User: Which surface of the target does this antibody Fv cover? The target is the ATP-cone domain of the transcriptional repressor NrdR from Rhodopseudomonas palustris.

Target: LTVIKRNGRRVPFDRDKLVRSVQISLRKRPVEPEKVEKMVSAIVRELESAGEAEISSEAIGEIVMEHLRKLDDVAYVRFASVYRNFREAKD

Starting Fv: VH: QVQLQESGAGLVKPSETLSLTCGVAGGSISGATWSWIRQPPGKGLEWIGEIFFSRFTSYNPSLKSRVTISVDTSKSQFSLKLSSVTAADTAVYYCAREDRSLVSLYGFAYWGQGTLVTVSS VL: DIQMTQSPSILSASVGDRVTITCRASQSVSFLLAWYQQKPGKAPTLVIYDATFVQSGVPSRFSGTESGTEFTLTISSLQPDDFATYYCQQDDSVPDTFGQGTKLEIK

Modelled complex:
């Protein structure tokens, strides 16, 4: 699975980066570790089941935000505030 | 360059409320996480709490019944109120800013210089 | 609360020495650990973030490692400017907790 960055660069999908971003968004939130693991697994399954060889970083971000919105509103705002403002500058 | 400066009374009487303000210069107050951290003289560091997005607070459970952190975006300031103080609350109080990206938590890269607050009758 | 236990509490070393300070978390904090340097009368300054990344402006002789719940700060060749107290800090769980500090003294 290849990720197409906003600047057009192609990189392989990095599950560890997904896990890190979810952990940062959920830090200090009263969310059970099992629910976090289930969410990450569900996101990965969603990406794999789409059957496409390439996906944009924007599409991944939207999927993550949809899952976070269901799980914890503070984590959603944390992710969204960075995702929409600084995504390419820090990649 | 972001600069932080604590201000407020350096002497507070027992049972009263400690009140500090952190002025923020050289950057926007919105979008970051703003924290208060204290250090009793000669001792280690204790996190008091934080505020994110001007509304989402987390407080140290040992203090949370006495702590309020708030933001005044129009003045580019955030504040700490700690009620019902005792001598145990005597410390240097720091304000600090924490930034993040999607994949990194950058820690407290910006600190005020600190202000000593003494609780004494 | 997650306890952060630093060792040693006091470390005496000479200029040029390789020194290592250890911080152990009482439970997993993932990579969400930072190291701070503090000189007397001054605010702490950030040295390491996310367990292993050196903050901008910090000399390359500083490094951090992570293994499970054990974290280290290493100074590969101690300089006079490195004389300070060092704190680790976890930022994974409420409340944020700091280690008790390691005072690095020049011998």
């Amino acid at each position: 699975l290849t990720v197409i960055k906003r600047n057009g660069r192609r990189v392989p999908f990095d599950r560890d980066k997904l896990v890190r971003s979810v952990q940062i968004s959920l830090r200090k939130r009263p969310v059970e570790p099992e629910k976090v693991e289930k969410m990450v697994s569900a996101i990965v399954r969603e990406l794999e089941s789409a059957g496409e060889a390439e996906i944009s970083s924007e599409a991944i971000g939207e999927i993550v935000m949809e899952h976070l919105r269901k799980l914890d509103d503070v984590a959603y705002v944390r992710f969204a505030s960075v995702y929409r403002n600084f995504r390419e500058a820090k990649d | 360059q972001v600069q932080l400066q604590e201000s407020g009374a350096g002497l507070v009487k027992p049972s009263e409320t400690l009140s500090l303000t952190c002025g923020v210069a050289g950057g926007s107050i919105s979008g970051a996480t703003w924290s208060w951290i204290r250090q009793p003289p000669g001792k280690g560091l204790e996190w008091i709490g934080e505020i994110f997005f001007s509304r989402f607070t987390s407080y140290n459970p040992s203090l949370k019944s006495r702590v309020t952190i708030s933001v005044d975006t129009s003045k580019s300031q955030f504040s700490l109120k700690l009620s019902s103080v005792t001598a145990a609350d005597t410390a240097v109080y720091y304000c600090a800013r924490e930034d993040r990206s999607l994949v990194s938590l950058y820690g407290f890269a910006y600190w005020g210089q600190g202000t000593l607050v003494t609780v004494s009758s | 609360d997650i306890q952060m236990t630093q060792s040693p509490s006091i470390l005496s070393a000479s200029v040029g020495d390789r020194v290592t300070i250890t911080c152990r978390a009482s439970q997993s904090v993932s990579f969400l650990l930072a190291w701070y340097q503090q000189k007397p009368g001054k605010a702490p300054t950030l040295v390491i973030y996310d367990a292993t990344f050196v903050q901008s402006g910090v000399p390359s002789r500083f490094s951090g490692t992570e293994s499970g719940t054990e974290f280290t700060l290493t100074i590969s060749s101690l300089q006079p400017d490195d004389f300070a107290t060092y704190y680790c800090q976890q930022d994974d769980s409420v409340p944020d907790t700091f280690g008790q500090g390691t005072k690095l003294e020049i011998k």

Expert: It covers two helical stretches of the target, Lys17 to Ser25 and Val74 to Val82, along with a loop carrying Arg27 and Lys28. Numbering runs sequentially along each chain, with no antibody scheme. All structures and binding effects here are computed, not measured.

User: The first round is light-chain S30E. What happens?

Expert: Ser30, in CDR-L1, hydrogen-bonds to target Gln23. Predicted affinity stays about the same, so the starting design remains the current lead. Glutamate rests against Gln23 without that hydrogen bond, which suggests that either contact serves.

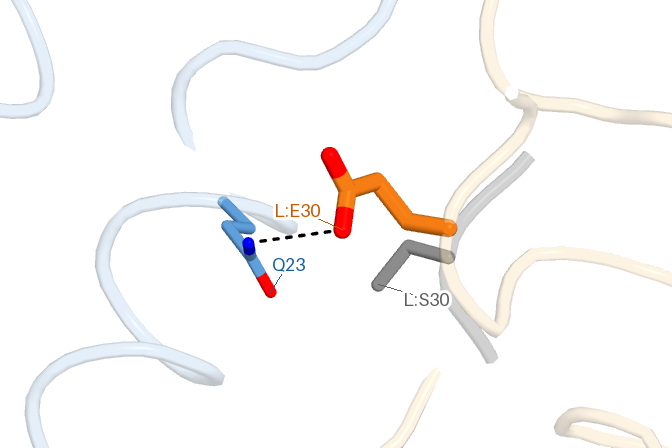
Light-chain S30E is shown with the old side chain in gray, the new one in orange and target Gln23 in blue. In every panel, a dashed line is a polar contact in that particular model; the text goes by what most predictions agree on, which may be fewer bonds.

User: What about heavy-chain V103T?

Expert: Val103, in CDR-H3, lies against target Lys17 and makes a backbone hydrogen bond to Arg20. The modelled interaction is essentially unchanged, and valine stays. Threonine keeps both contacts, probably because its branched shape is so similar.

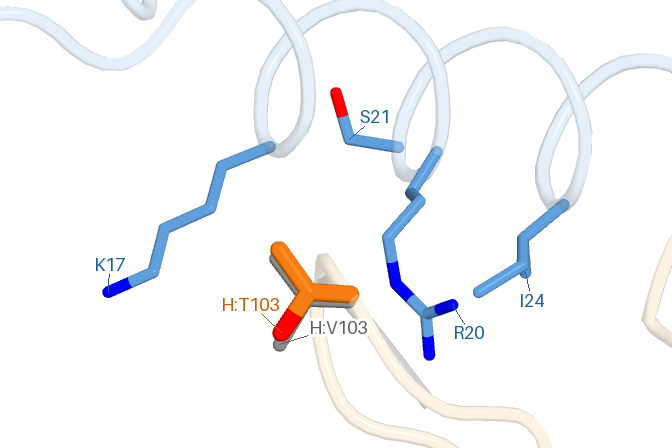
Heavy-chain V103T appears with target Lys17, Arg20, Ser21 and Ile24.

User: And light-chain D50I?

Expert: Asp50, in CDR-L2, forms a salt bridge with target Arg20. The variant is predicted to bind worse. Isoleucine only grazes target Ile24. Heavy-chain Arg100 also loses its packing against target Arg78 and Val82, and heavy-chain Val103 its hydrogen bond to Arg20, so the salt bridge may help seat CDR-H3 too.

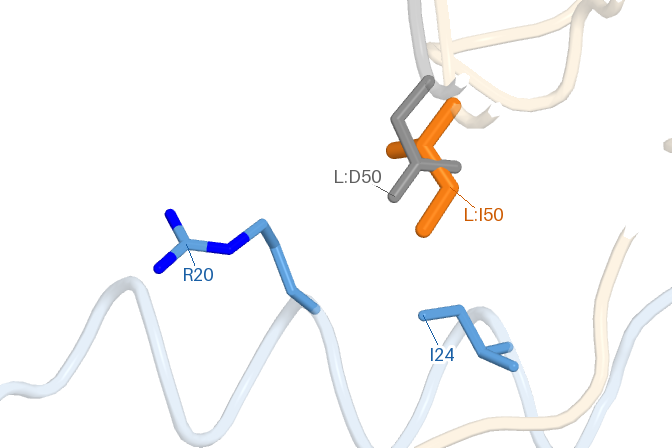
Light-chain D50I is drawn beside target Arg20 and Ile24.

User: How does light-chain D91G fare?

Expert: Asp91, in CDR-L3, pairs with both Arg27 and Lys28 of the target. Predicted affinity decreases sharply. No reliable binding arrangement emerges, so new contacts cannot be assigned. Glycine removes a charge that serves two basic residues and may also loosen the loop.

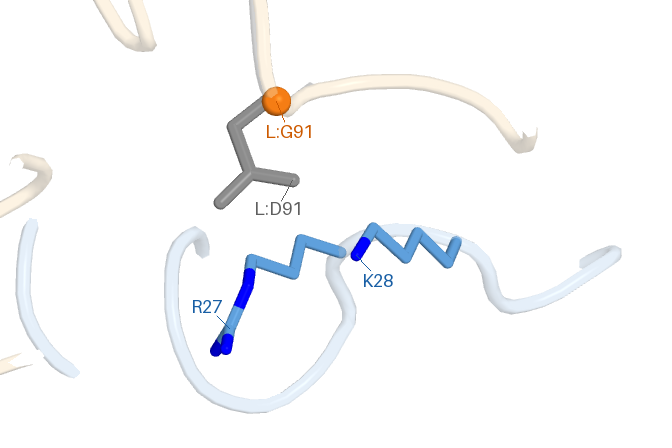
Target Arg27 and Lys28 accompany light-chain D91G.

User: What does heavy-chain F56W do?

Expert: Phe56, in CDR-H2, covers target Val74 and Val77. The variant performs on a par with the current lead in silico and is not adopted. Tryptophan covers the same valines, so its larger ring apparently fits without adding much.

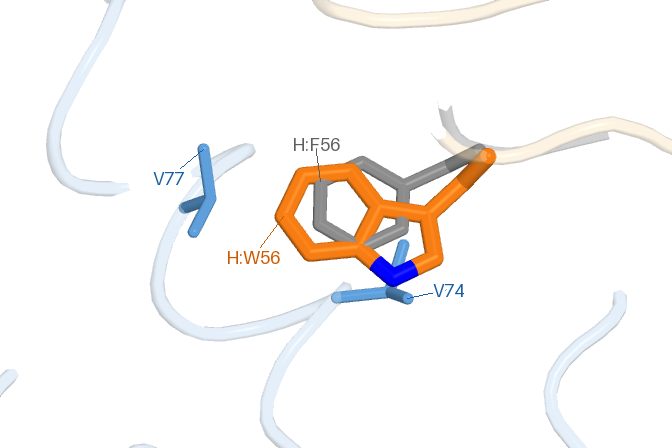
Heavy-chain F56W is shown with target Val74 and Val77.

User: And light-chain V94T?

Expert: Val94, in CDR-L3, leans on target Lys28. Predicted affinity holds roughly level, and the current lead stands. Threonine hardly reaches Lys28, suggesting that this packing contributes little.

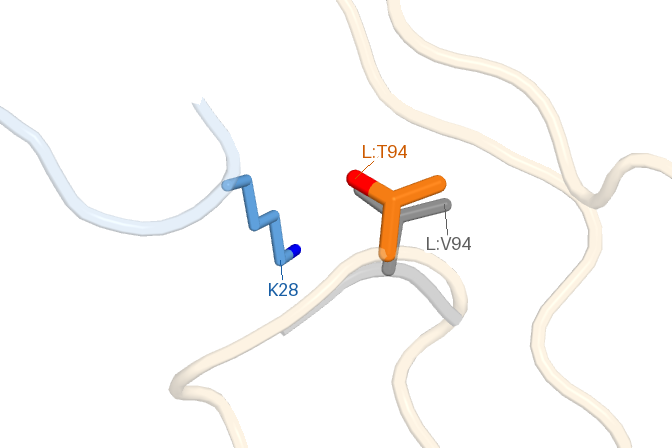
Light-chain V94T appears beside target Lys28.

User: What comes of light-chain F31P?

Expert: Phe31, in CDR-L1, lies across target Arg20 and Ile24. The modelled interaction gets weaker. Proline only brushes Arg20, although heavy-chain Leu105 gains contact with Ile24. The likely cost is the ring's broad surface, which suits both a flat arginine group and a nonpolar isoleucine.

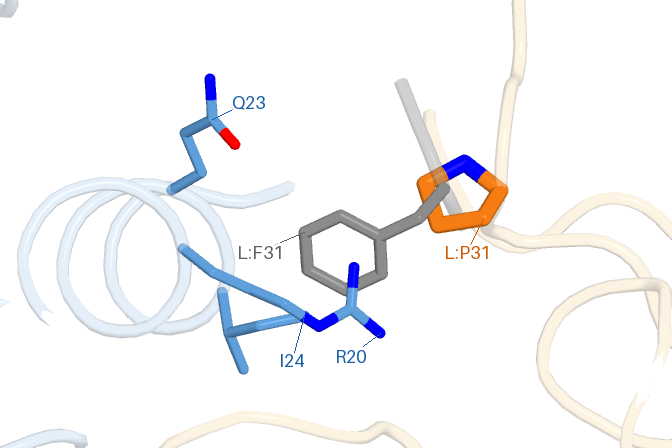
Light-chain F31P is drawn with target Arg20, Gln23 and Ile24.

User: What about its neighbour, with light-chain L32E?

Expert: Leu32 makes only glancing contact with target Ile24 and Arg27. This variant underperforms badly in silico, and its placement on the target is uncertain. Although the target surface is basic, a charge may be poorly tolerated at this spot, perhaps because it would be partly buried near the binder's other acidic residues.

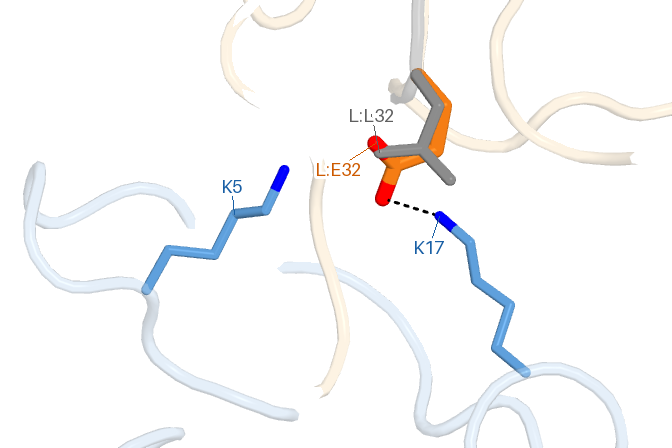
Light-chain L32E is shown with target Lys5 and Lys17, the old binder superimposed on the new pose.

User: How about light-chain F31I?

Expert: This again replaces the ring over target Arg20 and Ile24. Predicted affinity decreases. Isoleucine keeps contact with Arg20 but not Ile24, which heavy-chain Leu105 now touches. Being hydrophobic seems insufficient without phenylalanine's reach or flat shape.

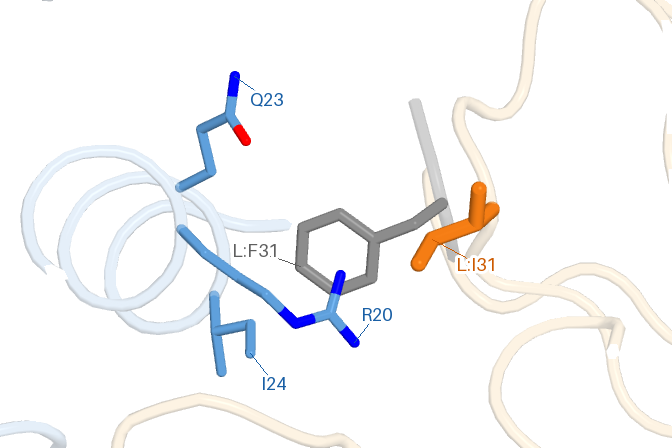
Light-chain F31I appears with target Arg20, Gln23 and Ile24.

User: What happens with light-chain D96W?

Expert: Asp96, in CDR-L3, forms a salt bridge with target Lys28. The variant is predicted to bind far worse, and the complex cannot be modelled with confidence. The replacement both removes a charge and adds bulk, and this round alone cannot separate the two.

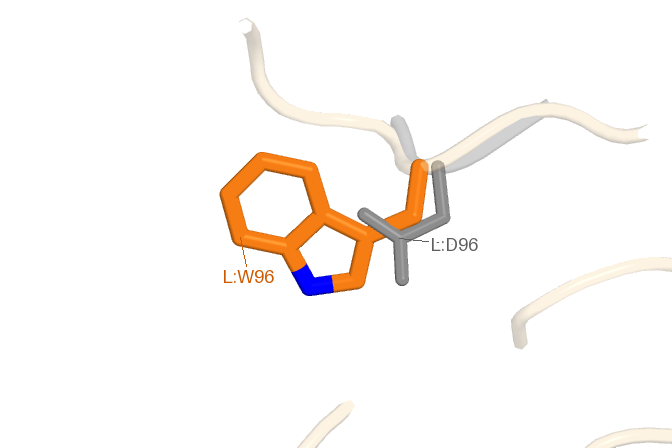
Light-chain D96W is shown with the old binder overlaid on the new pose and no target residue drawn.

User: And light-chain F31A?

Expert: The current lead still has Phe31 against target Arg20 and Ile24. Alanine underperforms it in silico. The methyl group scarcely reaches Arg20, while heavy-chain Leu105 picks up Ile24 and light-chain Ser30 gains a backbone hydrogen bond to Arg20. These additions apparently cannot make up for the ring.

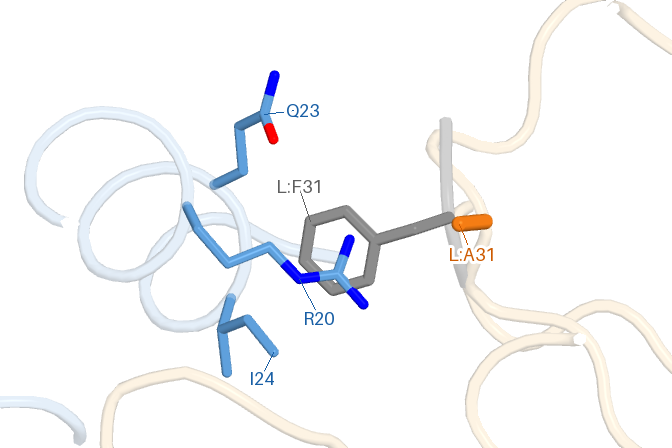
Target Arg20, Gln23 and Ile24 are drawn around light-chain F31A.

User: What does light-chain D92Y do?

Expert: Asp92, in CDR-L3, makes a backbone-to-backbone hydrogen bond with target Lys28. Predicted affinity increases, and this variant becomes the current lead. Tyrosine keeps that bond, which needs no particular side chain. In the heavy chain, Arg100 gains a hydrogen bond to target Ser25 while leaving target Arg78, Leu102 gains a backbone hydrogen bond to target Ser21, and Leu105 meets target Ile24. The benefit may therefore come partly from CDR-H3 settling differently against the helix.

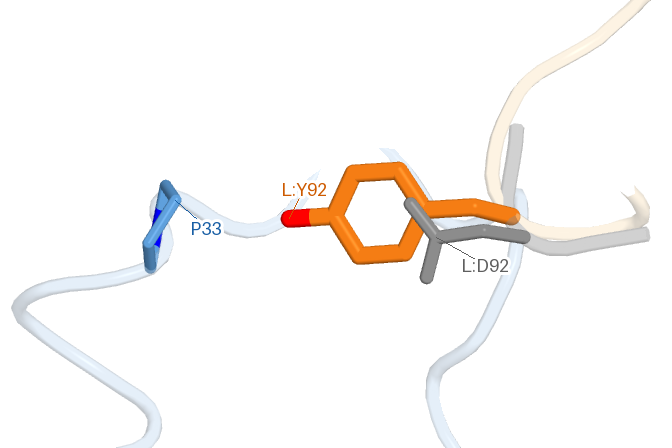
Light-chain D92Y is shown with target Pro33.

User: On that background, how does light-chain F31E fare?

Expert: Phe31 now contacts target Gln23 as well as Arg20 and Ile24. The modelled interaction gets much weaker. Glutamate merely skims Arg20 and forms no salt bridge. Light-chain Ser30 gains a backbone hydrogen bond to Arg20, and heavy-chain Arg100 no longer sits close to the like-charged target Arg27. Losing the ring and placing a charge near nonpolar Ile24 probably outweigh both.

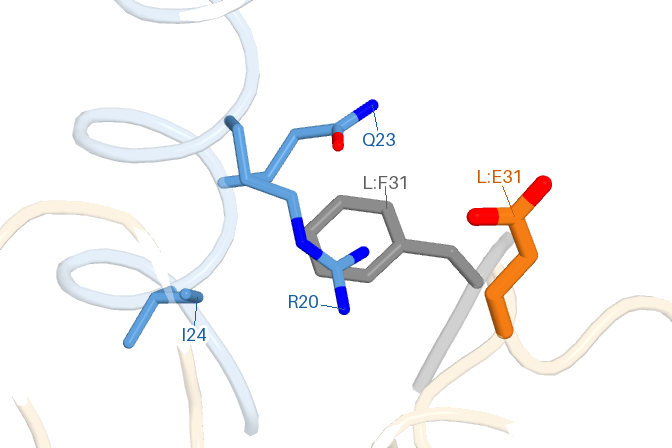
Light-chain F31E appears alongside target Arg20, Gln23 and Ile24.

User: What about heavy-chain F52D?

Expert: Phe52, in CDR-H2, rests on target Val77 and Arg78. The variant is predicted to bind worse. Aspartate makes a salt bridge with Arg78, and heavy-chain Glu50 gains one with target Arg27, plus packing against Lys28. However, heavy-chain Phe53 shifts from Val77 to Arg78, heavy-chain Phe56 also leaves Val77, and heavy-chain Arg100 loses its bond to target Ser25. The added charge pairs seem a poor trade for the aromatic cover over Val77.

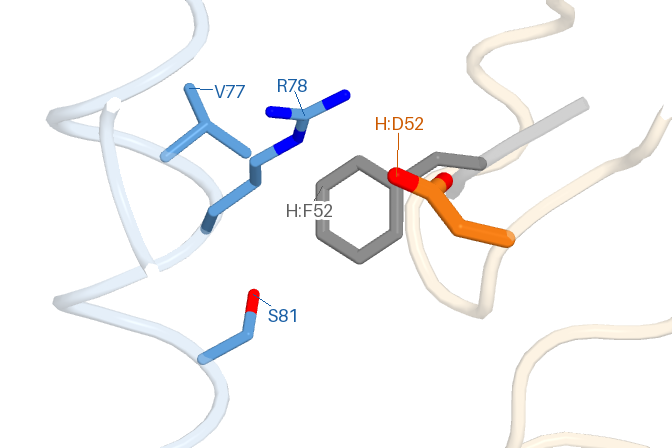
Heavy-chain F52D is drawn with target Val77, Arg78 and Ser81.

User: What does light-chain D96W do with light-chain Tyr92 present?

Expert: Asp96 still pairs with target Lys28 in the current lead. Predicted affinity again decreases steeply, with no dependable pose to inspect. Tyr92 evidently does not offset whatever tryptophan disrupts.

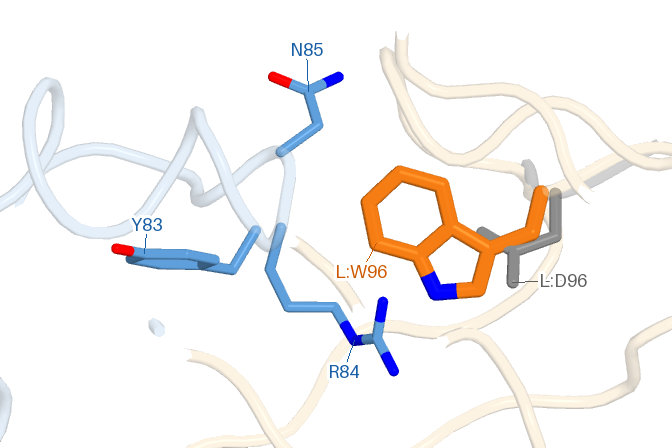
Light-chain D96W is shown with target Tyr83, Arg84 and Asn85, the old binder superimposed on the new pose.

User: And light-chain L32T?

Expert: In the current lead, Leu32 sits against target Arg27. The modelled interaction gets weaker. Threonine has no consistent target contact, and light-chain Phe31 loses touch with target Gln23. Together with L32E, this suggests that leucine's nonpolar bulk fills space here and supports the neighbouring ring.

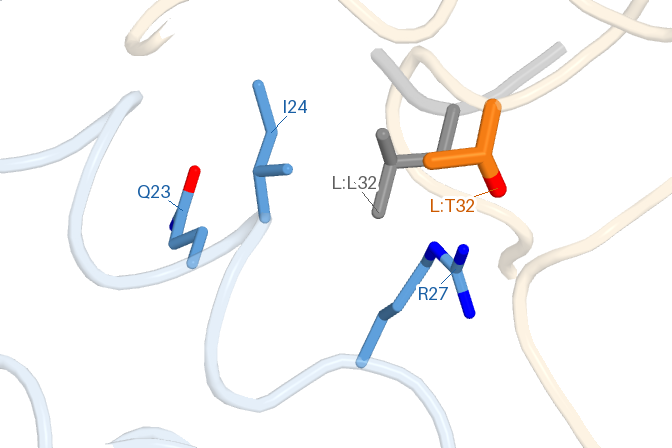
Light-chain L32T appears with target Gln23, Ile24 and Arg27.

User: How does light-chain F53Y turn out?

Expert: This Phe53, in CDR-L2, just grazes target Arg20. The variant outperforms the current lead in silico, so the replacement is carried forward with D92Y. Tyrosine touches Arg20 just as lightly, and the contacts do not explain the gain.

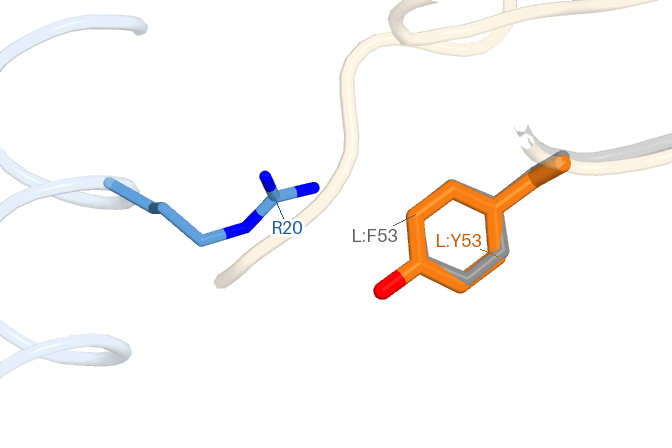
Light-chain F53Y is drawn beside target Arg20.

User: What happens with light-chain D96S?

Expert: This replaces the aspartate that forms a salt bridge with target Lys28. The variant is predicted to bind better and becomes the current lead. Serine makes no lasting target contact, but light-chain Asp91 now packs against Lys28 as well as pairing with it. A small neutral residue may ease crowding among the acidic groups around that lysine. Since the charge is dispensable, tryptophan's problem is probably its bulk.

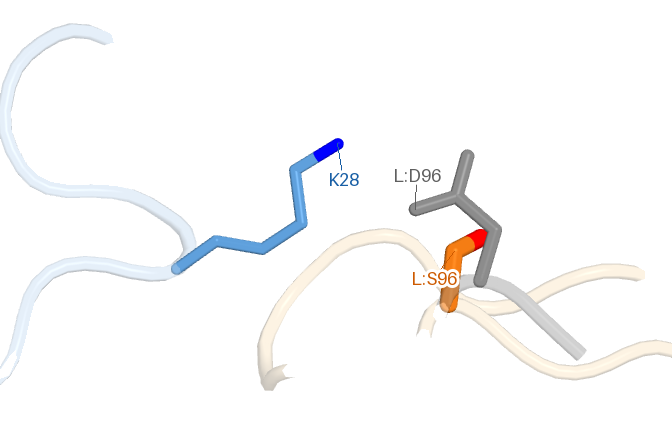
Light-chain D96S is shown with target Lys28.

User: Which design comes out best overall?

Expert: The design with light-chain F53Y/D92Y/D96S and an unchanged heavy chain. It is predicted to bind far better than the start, and its interface is modelled with confidence.

Its sequence: VH: QVQLQESGAGLVKPSETLSLTCGVAGGSISGATWSWIRQPPGKGLEWIGEIFFSRFTSYNPSLKSRVTISVDTSKSQFSLKLSSVTAADTAVYYCAREDRSLVSLYGFAYWGQGTLVTVSS VL: DIQMTQSPSILSASVGDRVTITCRASQSVSFLLAWYQQKPGKAPTLVIYDATYVQSGVPSRFSGTESGTEFTLTISSLQPDDFATYYCQQDYSVPSTFGQGTKLEIK

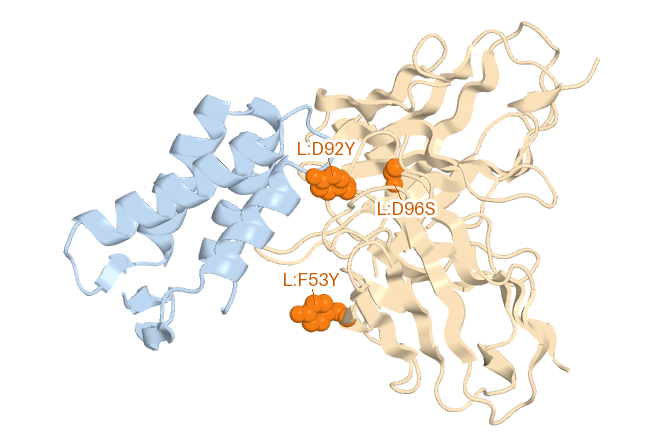
The whole final complex shows the target in pale blue and the binder in pale orange, with side chains that differ from the start as orange spheres.

User: What does this target want from a binder?

Expert: The predictions favor acidic partners placed precisely against the target's basic residues. Light-chain Asp91 serves target Arg27 and Lys28, and light-chain Asp50 serves target Arg20. Heavy-chain Glu50 and Glu98 also form salt bridges, though neither is varied here.

They also favor aromatic cover over nonpolar patches: light-chain Phe31 across target Arg20 and Ile24, with Leu32 beside it, and heavy-chain Phe52 and its aromatic neighbours over target Val77. Tyrosine is preferred at light-chain positions 53 and 92, and small, neutral serine at 96. There is some latitude for glutamate at light-chain 30, threonine at light-chain 94 or heavy-chain 103, and tryptophan at heavy-chain 56.

The predictions argue against removing the acids at light-chain 50 and 91, giving up the ring at light-chain 31, making light-chain 32 polar, or putting a bulky ring at light-chain 96. Nor does a basic target welcome acid everywhere: predicted affinity decreases when it displaces the nonpolar side chain at light-chain 31 or 32 or at heavy-chain 52.